Client: My target is a thioredoxin-like fold domain-containing protein from Comamonadaceae. The site is mostly loops, mixing greasy side chains with charges and backbone groups that give up water reluctantly. How can a minibinder satisfy both?

The target: MARHAGLAMDGRRRRTLIVSLAAGGFGAASVRAAALPAPGSLASALALALRNGQPLLVLASTDGCAWCKLVRDNYLEPLRREQGLQAVQLDLGSRAGLVDFAGAASTHEELLRRWRVQVAPTLLFFGRDGREVAARLVGMAPDFYGAYLDQRLAAARRSLA

My starting binder: QKDYIESKKMSKKDFKKMYKDMSPELKEIFKEAVKYGIPLMFRDKDGNLYKFPDNPDWTEDDF

The predicted pose of the binder on its target:
């Protein structure tokens, strides 16, 4: 289970500037280079996650989505930094190309449609053979999101054991 | 912006028609977006992308 960083050491203030460096690294204070990567290949991203015994998390996102930013910044980036979790982003409105889990060319929009993803944010949990190994999280329920994420991530990890 | 689908606006009337046929789970997600005042983005069956709620006058009573 990923712990929310910042808990013991700087709860409130750090939210303003993680690592602050306000520093924040010349390009993004708190979470500077913290944006989730867009994958060129889901097959390669999945292979890396599975080599480390982890599921691949895919965040379906889009520009201007405040909930997507909260999920990314408050939950996924800490998991990536603190646990090495593999999390990538697909954009609900993007026709940009990528390679799917089977090695075939596709686009963000087409893959998300194939997976029947209608809402951003949606968080998907993939394991072997590119199969979903835990129930996806659709939307954002601020009061409960962390607990739901912990449950689904634990389920996904158990499926890979 | 050739690789991006632009979001569109949907009237309350058209949204309510679509909403009526949503699953209970999806209905709750849209209600939560209004309750918390933070928009979500969604795509319809034809591939059109929308922001919801798209204005501050939406309330839970509109459902």

Consultant: We can compare substitutions round by round against the template, the best design so far. Every structure and effect here comes from prediction, with no binding measured.

Client: Binder I38 touches target A66 and W67, L40 touches target V119, and E60 has no steady partner. Does I38E+L40M+E60D cost us binding?

Consultant: No, predicted binding holds, and the template stays. E38 still rests on W67, M40 only grazes V119 and A120, and D60 remains free. These positions seem to allow some latitude.

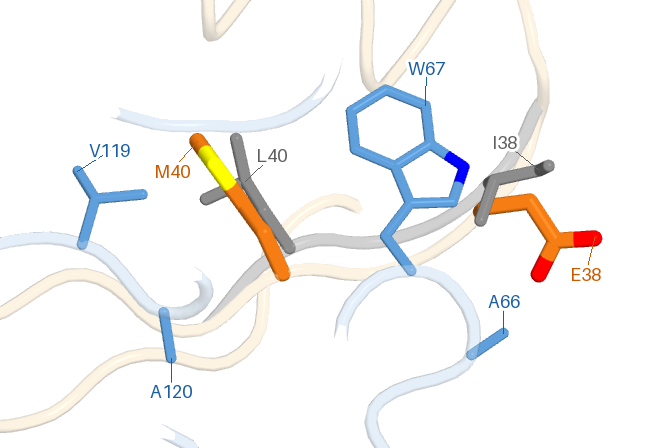
I38E and L40M near target A66, W67, V119 and A120, with old side chains gray, new ones orange and target residues blue. Each close-up shows one of several predicted models, with close polar atoms joined by dashes; the text goes by what most predictions agree on, which may be fewer bonds.

Client: Binder L40 sits on target V119, while M41 touches T62 and pairs backbones with A120. With L40E+M41G, would binding suffer?

Consultant: Yes, severely, in the prediction. No reliable pose emerges. A charge against valine and a flexible glycine could each unsettle this strand.

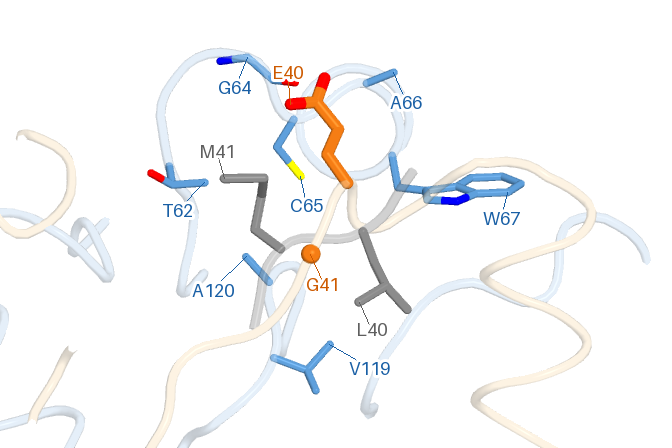
L40E and M41G laid onto the earlier pose, near target T62, V119 and A120.

Client: I only have budget for improvements. Binder I5 touches target G93 and E109, and M41 touches T62. Does I5N+M41N qualify?

Consultant: It doesn't; predicted binding falls sharply, with no dependable pose. Two nonpolar side chains become amides, which are probably costlier to bury.

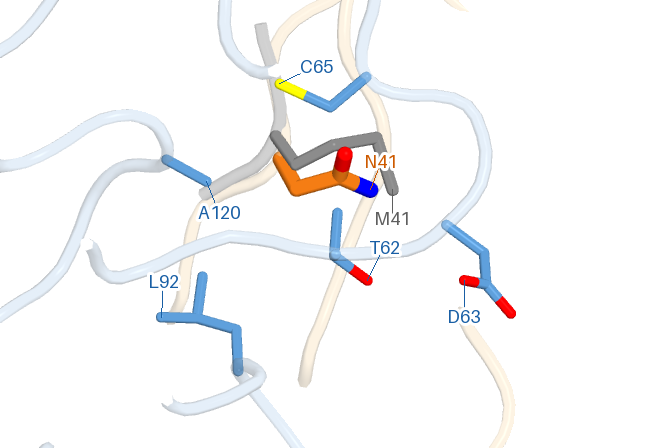
M41N near target T62, C65 and A120.

Client: Does I38A+M41Y cost anything, given binder I38's contacts with target A66 and W67, and M41's with T62 and A120?

Consultant: No, it gains predicted binding and becomes the template. A38 still touches W67. Y41 keeps the A120 pairing, covers T62, G64 and C65, and hydrogen-bonds to G64's backbone. That broader fit may explain the gain, though alanine could contribute.

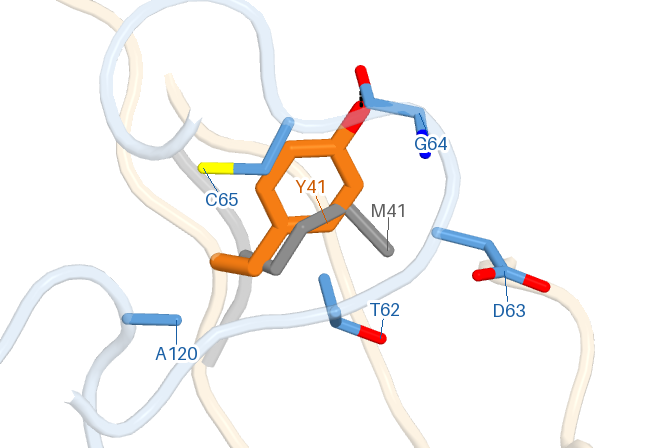
M41Y near target T62, G64, C65 and A120.

Client: Binder D3 pairs backbones with target R95, and Y4 lies against D63, D91 and S94. Would binding suffer with D3Y+Y4N?

Consultant: No, it is predicted to hold steady, so the template stands. Y3 finds G64, while N4 has no lasting contact. This end apparently can rearrange.

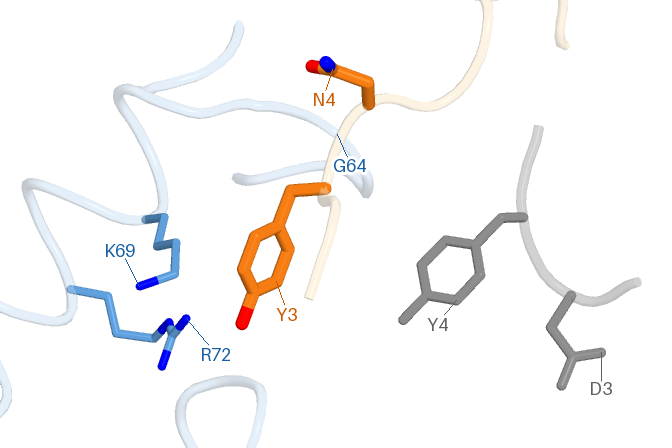
D3Y and Y4N near target G64, K69 and R72, with the old binder laid onto the new pose.

Client: Binder Y36 rests on target P142, and L40 on V119. Does Y36K+L40M earn my budget?

Consultant: It doesn't; modelled binding drops steeply, although K36 forms a salt bridge with D143. M40 again only brushes V119 and A120, but it was tolerated earlier, so I suspect the loss of the ring against proline.

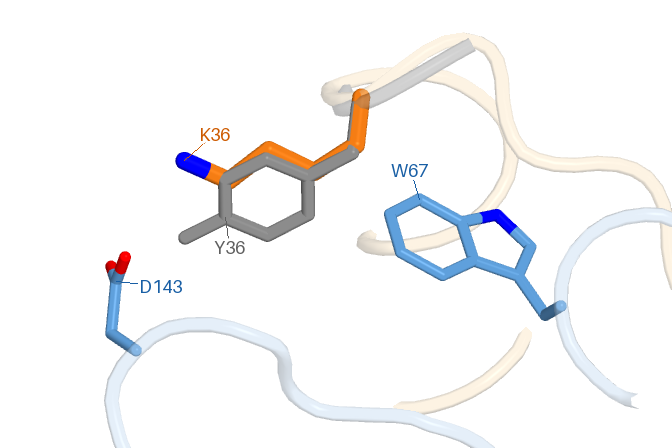
Y36K near target W67 and D143, with the old binder laid onto the new pose.

Client: Binder Y4 touches target D63, D91 and S94; E28 has no steady partner. Does Y4K+E28K cost us?

Consultant: No, predicted binding rises, and we adopt both. K4 forms salt bridges with D63 and D91, while K28 stays unengaged. A positive charge plausibly suits that acidic pair, though neither substitution appears alone.

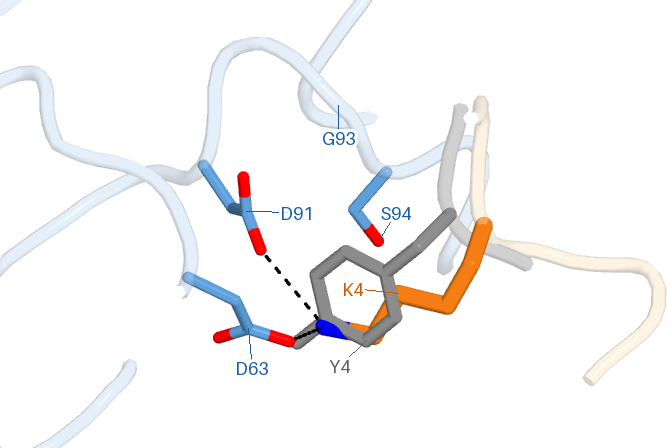
Y4K near target D63, D91, G93 and S94.

Client: Binder K2 grazes target R95, and G47 grazes E109 and R113. R43 touches E109, sits near R113 and hydrogen-bonds to the L92 and Q118 backbones. Would K2N+R43S+G47M hurt?

Consultant: Yes, binding is expected to suffer. M47 reaches E109, but N2 loses touch and S43 keeps only the Q118 pairing. Binder D3 also releases R95 and A96, so the cause may be spread out.

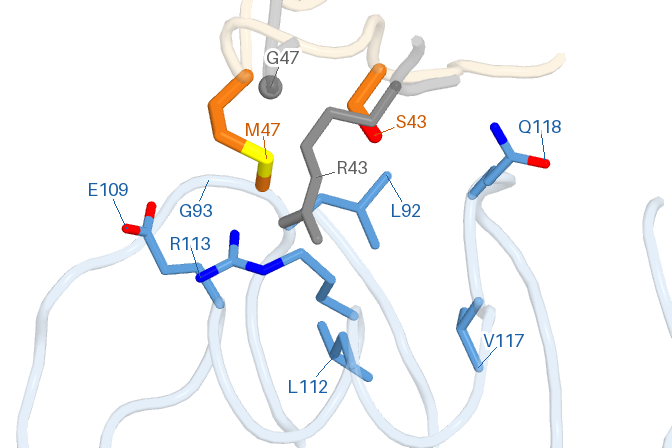
R43S and G47M near target L92, E109, R113 and Q118.

Client: Binder K4 bridges target D63 and D91, S11 is unengaged, and A38 touches W67. Does K4Y+S11P+A38L qualify as an improvement?

Consultant: It doesn't; predicted binding goes far down. Y4 touches G93 without the salt bridges, P11 stays unengaged, and L38 packs and hydrogen-bonds with W67. Losing the charge pairs probably matters, but earlier templates managed with Y4, so the others may share the blame.

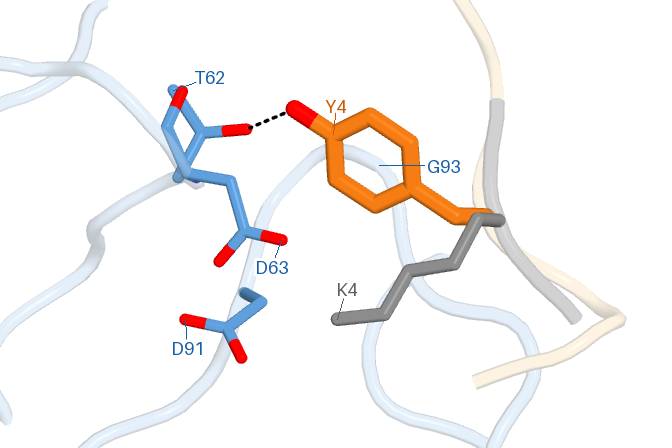
K4Y near target D63, D91 and G93.

Client: Binder K2 brushes target R95, L40 meets V119, and Y41 spans T62, G64 and C65 while pairing with A120. Is there a cost to K2E+L40R+Y41P?

Consultant: Yes, a heavy predicted loss, with no credible pose. Proline lacks the backbone NH used in strand pairing, and arginine brings charge to a greasy spot; either might be responsible.

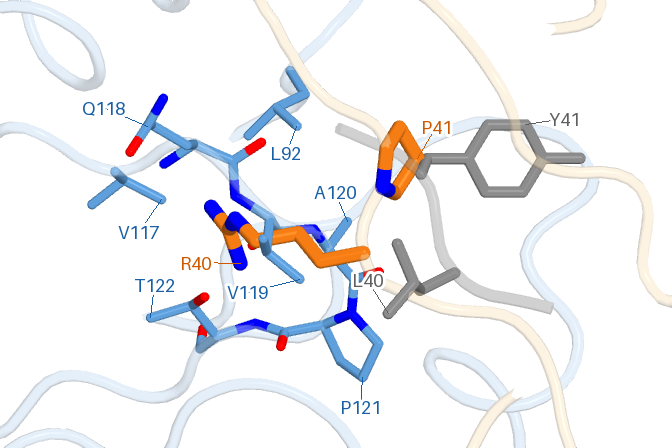
Y41P and L40R laid onto the earlier pose, near target Q118, V119 and A120.

Client: Binder L26 skims target Q118 and V119, I29 touches V138, and G37 skims W67. Would binding suffer with L26Q+I29P+G37K?

Consultant: No, predicted binding actually improves, giving a new template. Q26 has no steady contact, P29 still meets V138, and K37 only skims W67. These contacts don't explain the gain.

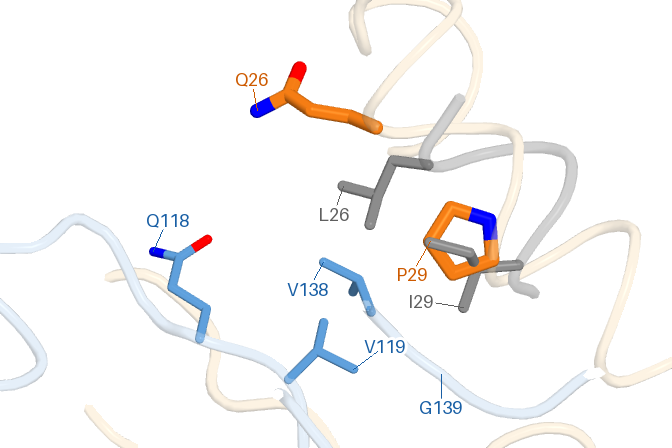
I29P and L26Q near target Q118, V119, V138 and G139.

Client: Binder D3 is now unengaged, L40 touches target V119, and R43 touches L92 and G93 and pairs with Q118. Is D3N+L40I+R43A worth funding?

Consultant: No; predicted binding is flat, so we keep the template. N3 grazes D63, I40 touches V119 and G139, and A43 retains the Q118 backbone pairing. Arginine's side chain looks dispensable in this combination.

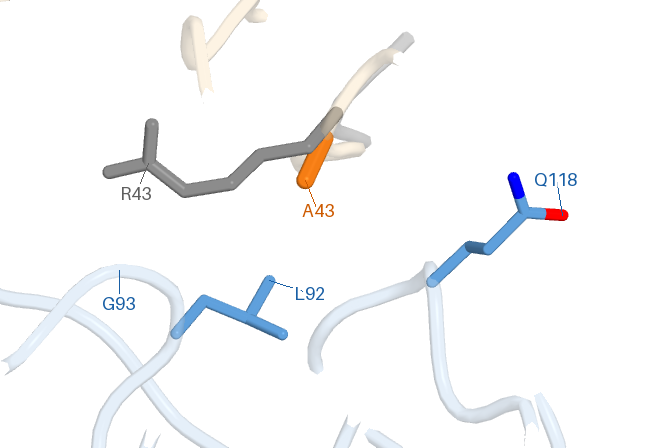
R43A near target L92, G93 and Q118.

Client: Binder A38 now nestles against target W67, M140 and P142, and R43 against L92 and G93. Does A38L+R43Y cost binding?

Consultant: Yes, the predicted loss is large, and no trustworthy pose remains. Leucine or the rigid ring may crowd the fit. L38 has now accompanied two steep drops, though never alone.

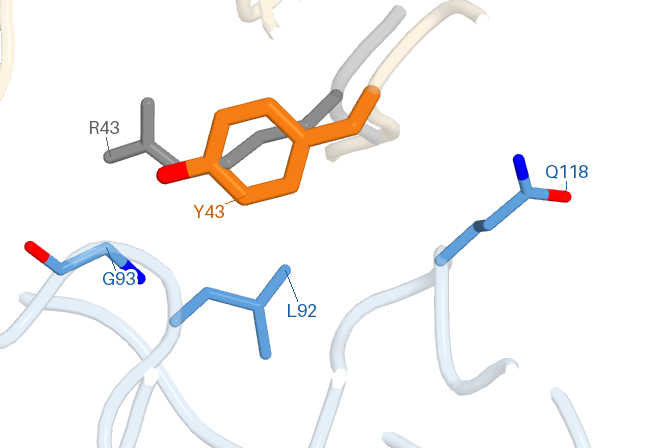
R43Y near target L92, G93 and Q118.

Client: Binder S7 has no steady partner, and E32 lightly touches target M140 and A141. Would S7V+E32D harm binding?

Consultant: No, modelled binding improves, and this becomes the template. Neither position changes its contacts. Elsewhere, binder D3 regains R95 and A96, and K4 regains its D63 salt bridge, so the effect may be indirect.

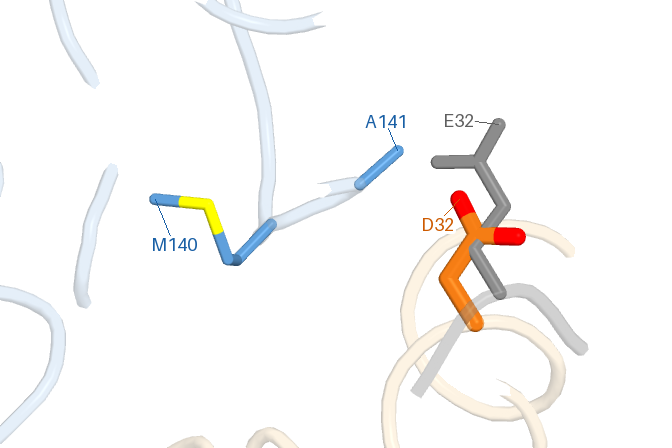
E32D near target M140 and A141.

Client: Binder I5 touches target G93 and R95, Y36 touches A141 and P142, and P39 grazes W67. Does I5V+Y36F+P39A make my budget?

Consultant: It doesn't; predicted binding goes down. F36 keeps its partners and adds F144, and A39 still grazes W67. V5 shifts to D63, losing the G93 backbone bond, which may contribute.

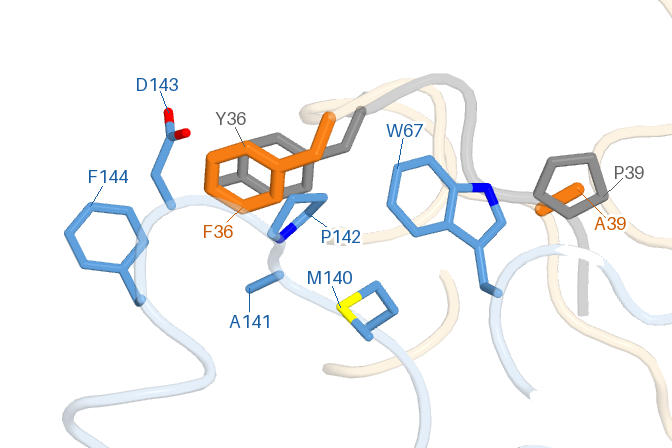
Y36F and P39A near target W67, A141, P142 and F144.

Client: Binder P39 grazes target W67, and Y41 covers T62, G64 and C65. Does P39V+Y41V cost anything?

Consultant: Yes, a great deal of predicted binding. V39 brushes A66 and W67. V41 keeps T62 and the A120 pairing but loses G64 and C65, suggesting that valine is too short.

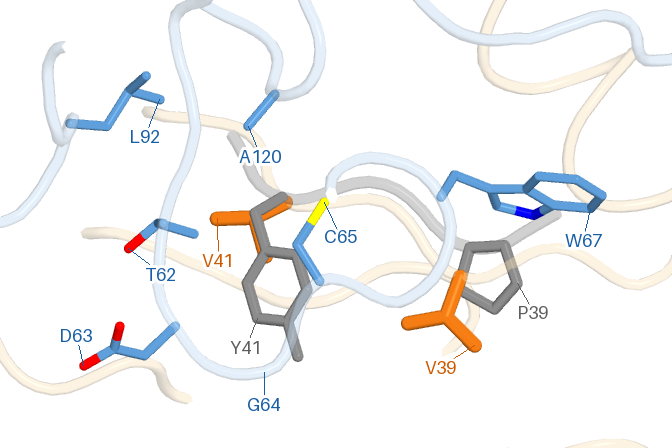
Y41V and P39V near target T62, G64, C65 and W67.

Client: Which design is best overall, and what does this target want?

Consultant: The best carries Y4K+S7V+L26Q+E28K+I29P+E32D+G37K+I38A+M41Y, with a confidently modelled interface and far better predicted binding than the start.

Its sequence: QKDKIEVKKMSKKDFKKMYKDMSPEQKKPFKDAVKYKAPLYFRDKDGNLYKFPDNPDWTEDDF

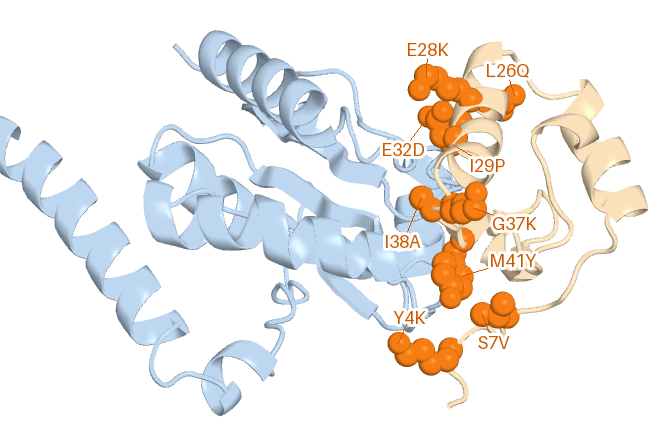
The final complex, with the target pale blue, the binder pale orange and side chains changed from the start as orange spheres.

Consultant: The predictions favor a binder strand that pairs backbones with target A120 and Q118 through positions 41 and 43. They favor tyrosine at 41 against target T62, G64 and C65, with nonpolar side chains at 30, 40 and 42 around V119. Position 43 can carry arginine or alanine.

Around that strand, they favor binder lysine at 4 for target D63 and D91, isoleucine at 5 against G93, tyrosine at 36 on P142, and alanine at 38 beside W67.

They argue against charge at binder 40, lysine at 36, leucine at 38, tyrosine at 43, and glycine, asparagine, proline or valine at 41. Because substitutions always come in groups, each of these preferences remains an inference.